The target was a CBS domain-containing protein from Enterobacteriaceae.

Target sequence: MRLLSLREVGDYLRPDERLAGEGLTVTMTLREALSQFVARRCETLPVVDAEGRPCGTLHFADLLRRR

Starting minibinder: EVVFTVNLDADLQLVVYREDDDRTFALLIDKDVGMVLFNFVRKDEDGRDVVFSRFITLDEFRRLVAENGGEVTVTLENSRGETVTKTVLVRLEQ

Predicted structure:
């Protein structure tokens, strides 16, 4: 589980789910993303690519699963 | 209950409780933001996630821990307004 701090949002996003709004970036670390769930009081966050276009959704619940 | 803890850094701690193959409870404690996220996930009949959550301030979390000898009871809610109540024993690390 300490590997979560080394993993990126892009490794866990759901590409078929796109949400509007200010999002995480694909290369953001999961450590940073976890803090965003708390800061924004949400369990899902949109993800954008380098051009700022929606490319998926990160779900907090997906980070709790064993790989 | 099986428990594991991930200390991502000094200010962010994730604690995960695996109740069984289909039910997981988690706390995310963020000292920078000053908030705690409680999350519970189970599967419905179709195998899809049903997610319950609750956010409280870190101050409220610490108060609940202190008042109840480390045993925290919290009611979580999903997007449909359904609720689940969980009790967790919290071991204080500072």
């Amino acid at each position: 589980m300490r590997l979560l701090s080394l993993r990126e949002v892009g490794d866990y996003l759901r590409p078929d789910e796109r949400l509007a709004g200010e999002g995480l970036t694909v290369t953001m670390t999961l450590r940073e993303a976890l803090s965003q769930f708390v800061a924004r009081r949400c369990e899902t966050l949109p993800v954008v690519d380098a051009e700022g276009r929606p490319c998926g959704t990160l779900h907090f619940a997906d980070l709790l699963r064993r790989r | 209950e099986v428990v594991f803890t991930v200390n991502l850094d000094a200010d962010l701690q994730l604690v995960v409780y695996r109740e069984d193959d289909d039910r997981t409870f988690a706390l995310l404690i963020d000292k920078d933001v000053g908030m705690v996220l409680f999350n519970f996930v189970r599967k419905d009949e179709d195998g899809r996630d049903v997610v319950f959550s609750r956010f409280i301030t870190l101050d409220e979390f610490r108060r609940l821990v202190a008042e109840n000898g480390g045993e925290v009871t919290v009611t979580l809610e999903n997007s449909r307004g359904e609720t689940v109540t969980k009790t967790v024993l919290v071991r204080l690390e500072q």

All structures here were predicted, and each outcome came from comparing those computed interfaces, not from measurement.

The first design carried A26I+L37I. In the starting binder, A26 on strand 3 lay against the target's L64, and L37 on strand 4 against its F60. Predicted binding was greatly reduced, and the starting design remained the incumbent, the best so far. The variant could not be placed reliably on the target. Isoleucine branches close to the backbone and is much larger than alanine, so it may have crowded this hydrophobic patch, though neither mutation could be blamed alone.

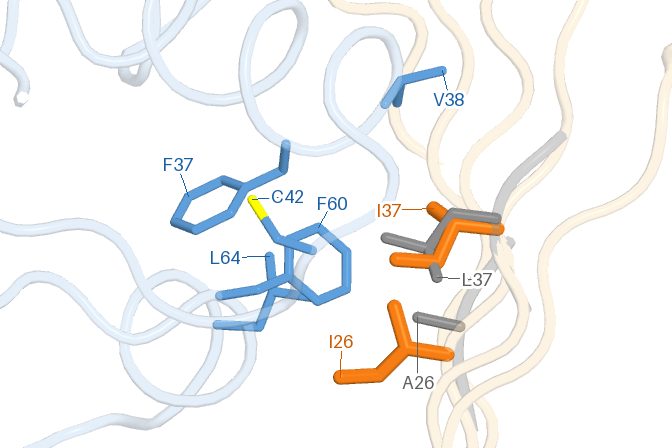
A26I+L37I near target F37, V38, F60 and L64, with old side chains in gray, new ones in orange and target residues in blue. Each close-up shows one of several predicted models, with close polar atoms joined by dashes; only those that persist from model to model count as bonds in the text.

L14K changed a strand 2 leucine that also touched the target's L64. This design scored far below the incumbent, and no dependable binding arrangement emerged. The likely cause was the cost of burying a charge against a nonpolar surface.

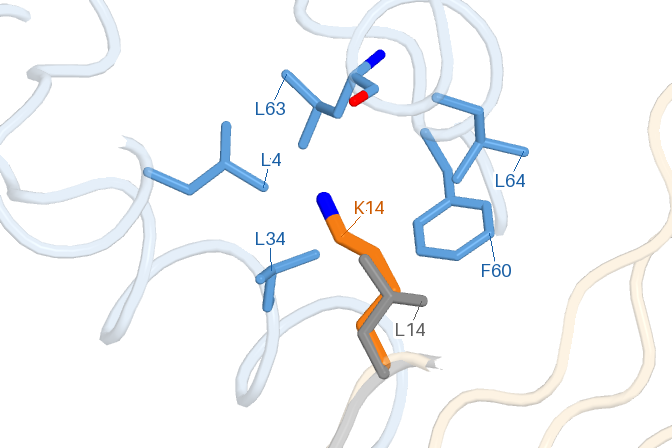
L14K, overlaid on the earlier design's pose, near target L4, L34, F60 and L64.

On strand 5, F55L replaced a phenylalanine that rested on the target's R41 and C42. The result was expected to be a weaker binder. Leucine still reached R41 but not C42. The binder's D30 also lost its hydrogen bond to target S35, and its V33 left target A39. The broad aromatic ring probably covered this loop better than leucine could.

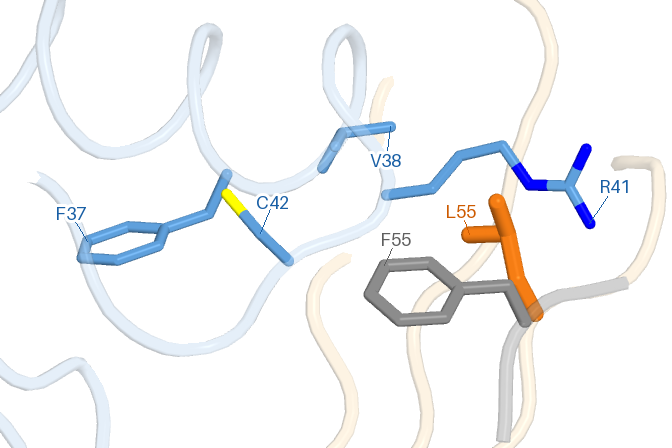
F55L beside target F37, V38, R41 and C42.

M35Q altered a strand 4 methionine lying against the target's V38 and R41. Predicted binding was essentially unchanged, and the mutation was not kept. Glutamine traded that packing for a hydrogen bond to R41, apparently an even exchange.

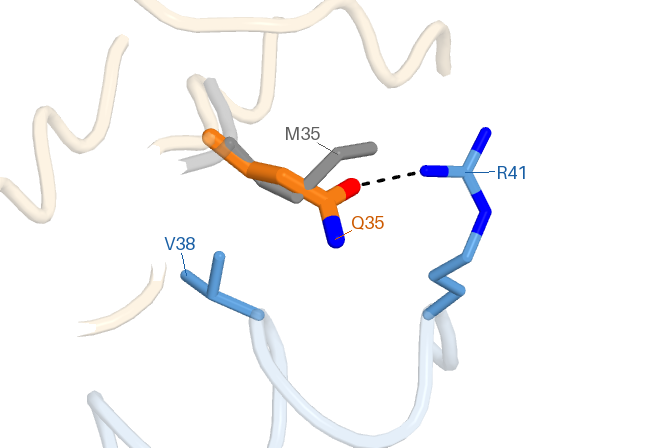
M35Q beside target V38 and R41.

L14P+F55L changed both the leucine touching target L64 and the phenylalanine touching target R41 and C42. The pair scored far below the incumbent and gave no trustworthy model of the complex. F55L alone had cost less, which pointed to added damage from proline. Lacking a backbone amide hydrogen, proline tends to disrupt the pairing of strands.

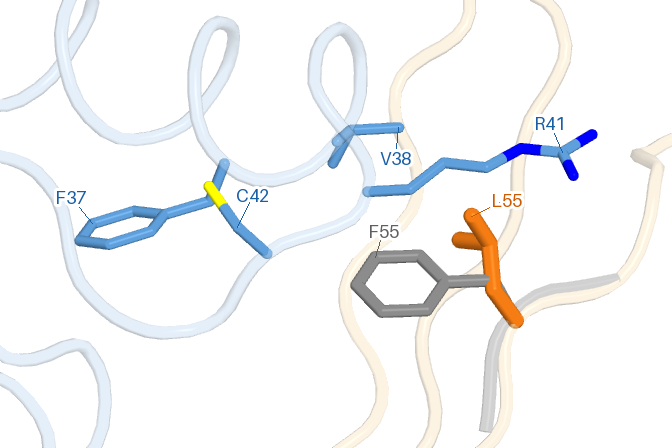
F55L, overlaid on the earlier design's pose, near target R41 and C42.

In F4Y+L12R, the old F4 on strand 1 had touched the target's M1, and L12 on strand 2 had leaned on its R31. Predicted binding was reduced. Y4 only grazed target L64, while R12 lay against target S35 and hydrogen-bonded to it. The binder's D30 lost its own bond to S35, and its L8 parted from target S5. Arginine may simply have displaced an existing partner, although the tyrosine could also have contributed.

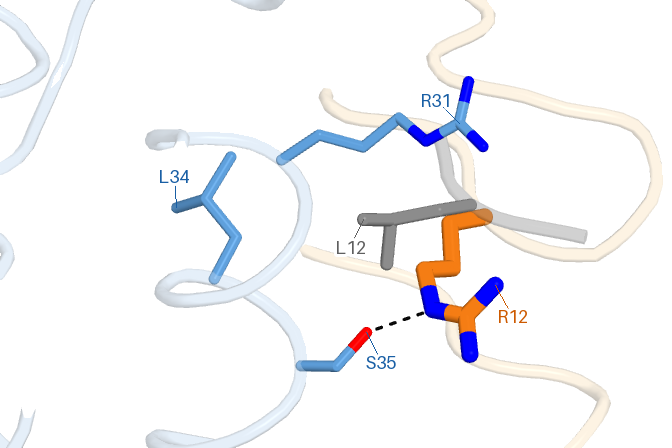
L12R near target R31, L34 and S35.

N39Q lengthened a strand 4 side chain that touched the target's F60. This design was expected to be a stronger binder and became the incumbent. Glutamine kept F60, reached target A61 and hydrogen-bonded to the backbone there, so the extra methylene probably brought the amide within range. Elsewhere, the binder's R18 met target R66, while its V6 and L8 lost target M1 and S5, respectively.

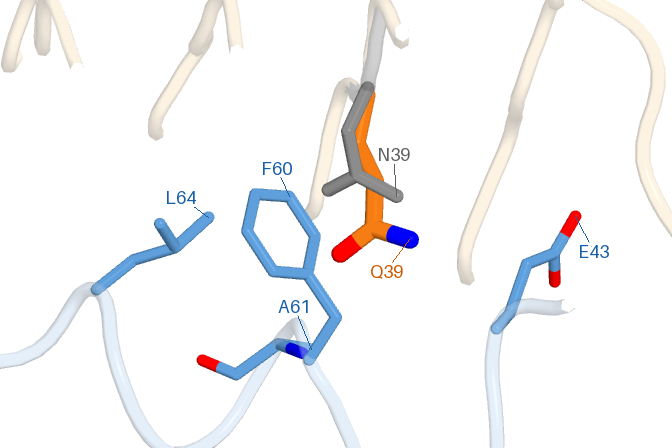
N39Q near target E43, F60, A61 and L64.

F4H+L28V+V51M+S53N was built on that design. F4 now had no stable partner, while L28 on strand 3 sat among the target's L34, V38 and F60. On strand 5, V51 skimmed target E43 and A61, and S53 touched and hydrogen-bonded to E43. The combination scored below the incumbent. H4 found no partner, M51 settled against E43 and A61, and N53 kept the hydrogen bond. V28 no longer reached L34, the binder's L14 lost target F60 and L64, and target V38 met the binder's L37 instead of its M35. Looser central packing was a plausible cause, but no mutation was isolated.

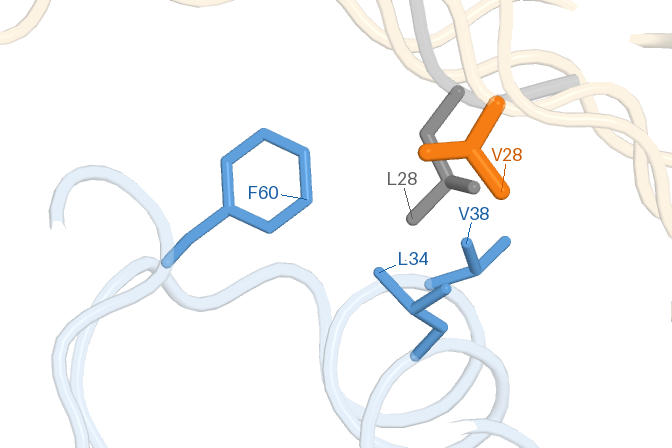
L28V among target L34, V38 and F60.

L37M exchanged the strand 4 leucine on the target's F60 for a more flexible, unbranched residue. Predicted binding stayed about the same, so the incumbent stood. Methionine kept F60 and also touched target E43. The binder's L8 regained target S5, while its R18 lost target R66. Methionine seemed to fit here without bringing a net advantage.

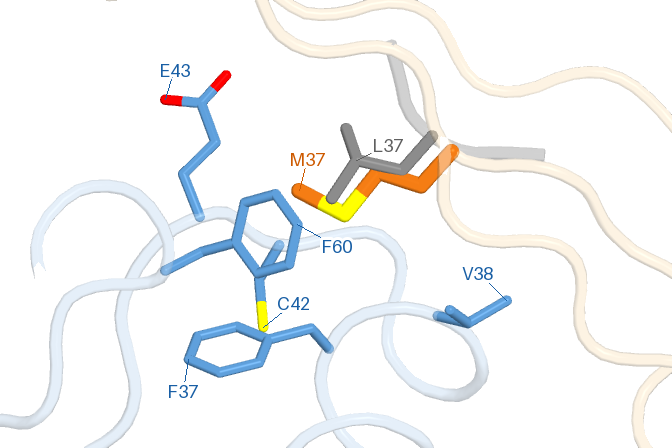
L37M near target F37, V38, E43 and F60.

D49E+S79R involved a strand 5 aspartate, which formed salt bridges with the target's R14 and R65 close to its like-charged D62, and a loop serine with no lasting target contact. The design scored level with the incumbent and was not adopted. Glutamate preserved both the bridges and the unfavorable neighbor, suggesting that charge mattered more than length. R79 found no steady partner, and the binder's V41 lost target A61.

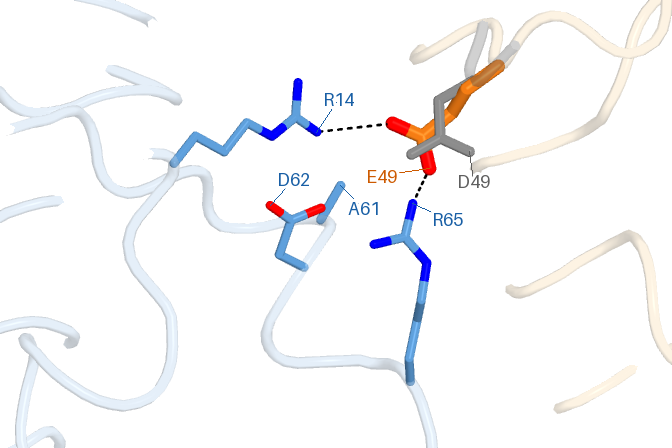
D49E near target R14, D62 and R65.

L12R+M35L changed the leucine on target R31 and the methionine on target V38 and R41. It was expected to be a much weaker binder. R12 lay against target S35, this time without a hydrogen bond, and L35 kept both of methionine's partners. Some contacts were even gained, including a backbone hydrogen bond from the binder's L8 to R31, so the contacts did not explain the size of the drop. Both designs containing L12R had fared poorly, which cast suspicion on it without proving the case.

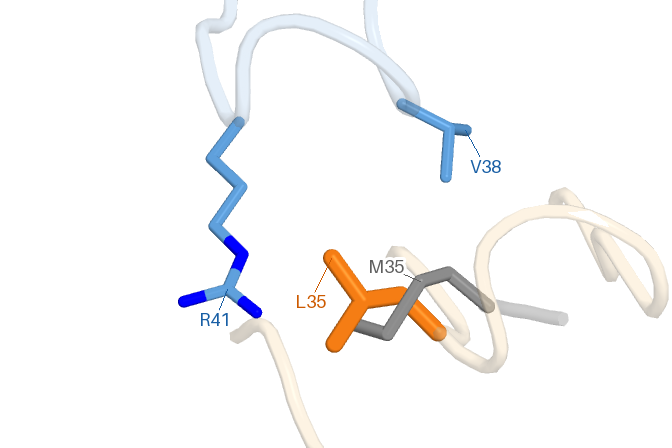
M35L beside target V38 and R41.

Next came Y17V+Q39L+F61A+S79R. Of these binder residues, only Q39 had held the target steadily, at F60 and A61; Y17 on strand 2, F61 on the helix and S79 in a loop had not. Predicted binding was improved, and all these mutations passed into the new incumbent. L39 kept both partners without the hydrogen bond, which was therefore dispensable in this setting. R79 now formed a salt bridge with target E43, while the binder's S53 let go of E43 and its L8 lost target R31. Nonpolar packing and the new charge pair may both have helped, as might changes within the binder. S79R had made no such bridge alongside D49E, so its role seemed to depend on context.

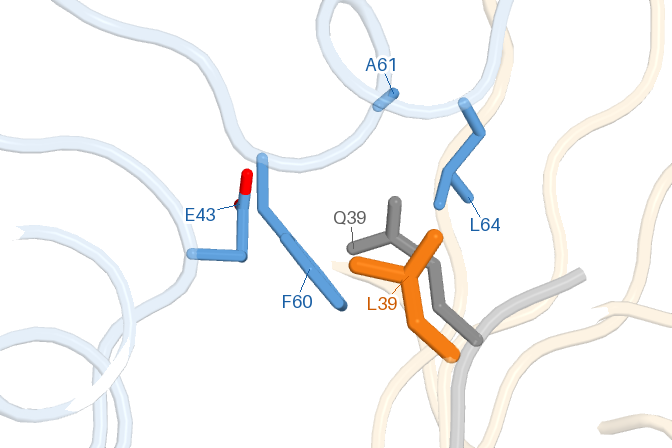
Q39L near target E43, F60, A61 and L64.

R18Y replaced a strand 2 arginine that by now hydrogen-bonded to the backbone of the target's L64 and lay along its R66. Predicted binding was sharply reduced. Tyrosine made no persistent contact. Although the binder's L12 gained target L34, its V6 lost target M1, its L8 lost L34, and its D9 lost a salt bridge with target R31. These scattered losses suggested that the ring had altered how the binder sat.

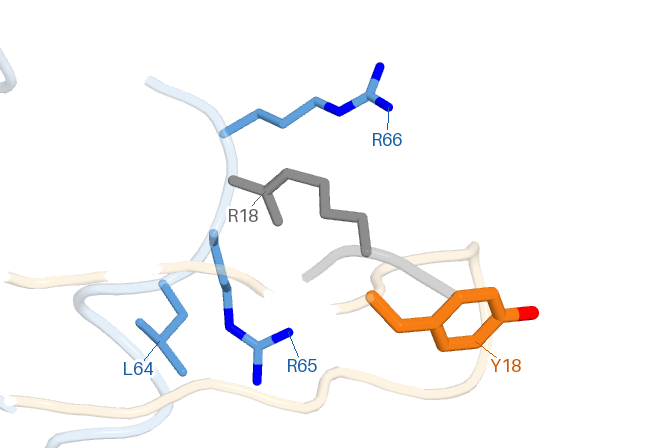
R18Y near target L64, R65 and R66.

R18Q+V33Y+L39M+F55D changed that same arginine, the loop valine on target V38 and A39, the leucine on target F60 and A61, and the phenylalanine on target R41 and C42. The design scored far below the incumbent, with no credible placement on the target. Since even leucine had been a poor substitute for F55, aspartate was a reasonable suspect, as was a bulky tyrosine in place of valine, but their effects could not be separated from the others.

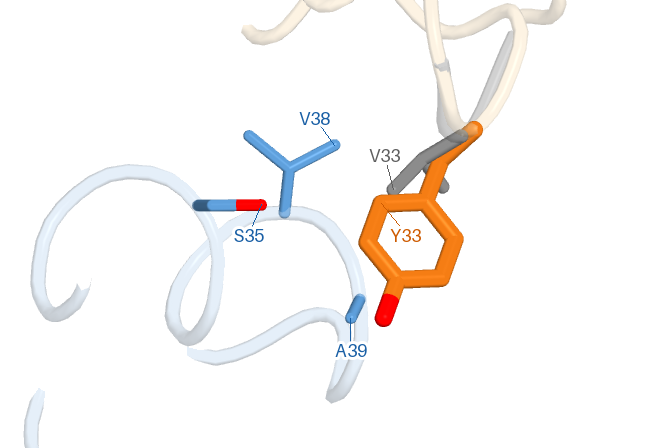
V33Y, overlaid on the earlier design's pose, near target S35, V38 and A39.

R18K put lysine in place of the arginine at the target's L64 and R66. Predicted binding was effectively unchanged, and arginine was retained. Lysine merely brushed L64, while the binder's V16 gained target M1. The backbone hydrogen bond thus appeared unnecessary, and its loss alone was unlikely to explain the tyrosine result. A flexible, positively charged side chain may have been what suited this position.

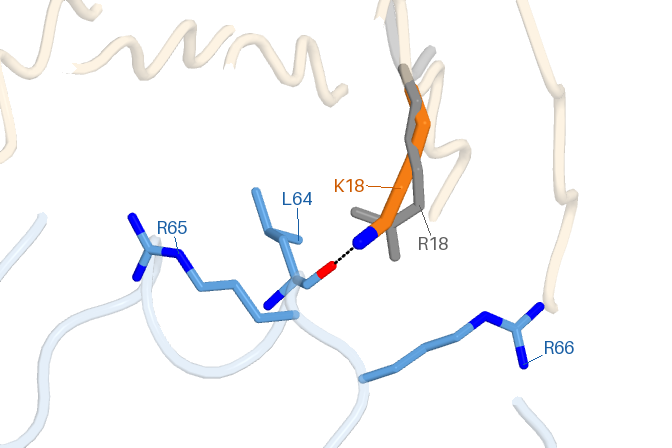
R18K near target L64, R65 and R66.

V16M enlarged a strand 2 valine that was only in glancing contact with the target's M1 and L64. This variant was expected to be a weaker binder. Methionine did settle on L64, but the shifts seen with R18Y returned: the binder's L12 took over target L34 from its L8, and its V6 and D9 lost target M1 and R31. Extra bulk probably bought a local contact at the expense of strand 1.

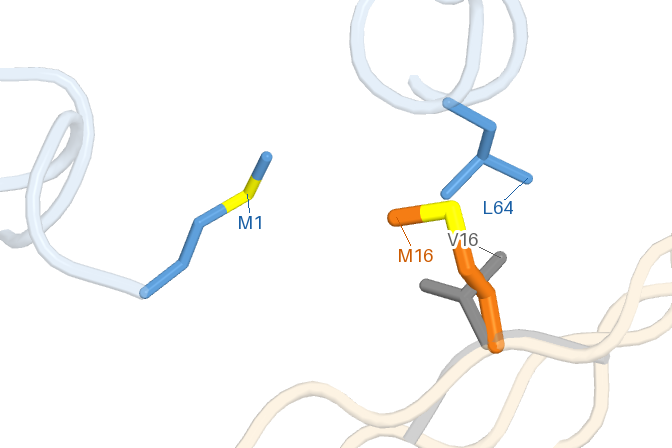
V16M near target M1 and L64.

L37M+S53T changed the leucine on target F60 and a serine that now scarcely reached target E43. It scored above the incumbent and replaced it. M37 spread across the target's F37, V38, E43 and F60, and T53 rested against E43. The binder's D32 gained a salt bridge with target R31, while its L39 lost target A61. Because L37M had been neutral earlier, the gain may have come from threonine, from the pair together, or from methionine fitting better after the intervening mutations.

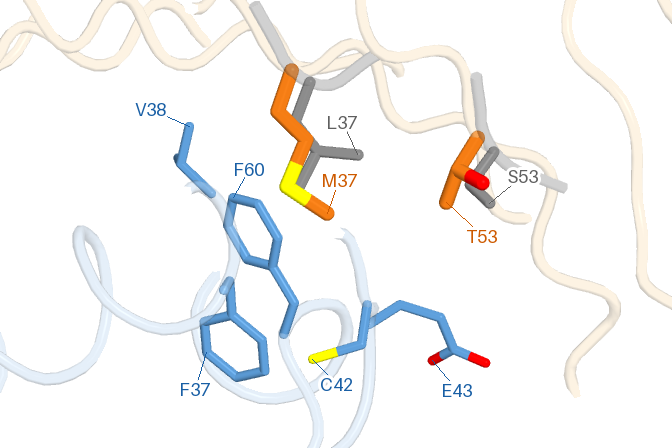
L37M+S53T near target F37, V38, E43 and F60.

That design was the best overall. It carried Y17V+L37M+N39L+S53T+F61A+S79R relative to the start and was expected to be a much stronger binder than the starting design.

Final sequence: EVVFTVNLDADLQLVVVREDDDRTFALLIDKDVGMVMFLFVRKDEDGRDVVFTRFITLDEARRLVAENGGEVTVTLENRRGETVTKTVLVRLEQ

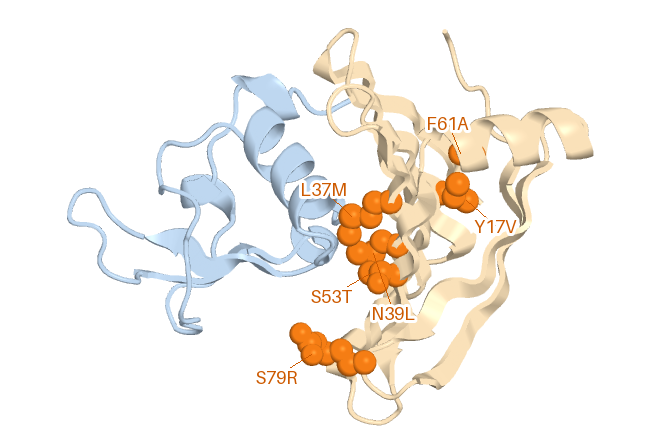
The final complex, with the target in pale blue, the binder in pale orange and side chains that differ from the start as orange spheres.

Taken together, the predictions favored a binder sheet with a closely fitted nonpolar center against the target's L34, V38, F60 and L64. In the best design this meant leucines at binder positions 14, 28 and 39, a small alanine at 26 and methionine at 37. Beside that center, they favored phenylalanine at 55 over the target's R41 and C42, and accepted methionine or glutamine at 35. Threonine at 53 and arginine at 79 engaged target E43, though each arrived with other mutations.

Around the rim, the favored designs had acidic residues at binder positions 9 and 32 for target R31, another at 49 for target R14 and R65, aspartate at 30 for target S35, and arginine at 18, where lysine did about as well. The predictions argued against lysine at 14, tyrosine at 18, methionine at 16 and loss of the ring at 55. Less certainly, since they were tested only in combinations, they also disfavored proline at 14, arginine at 12, valine at 28 and isoleucines at 26 and 37.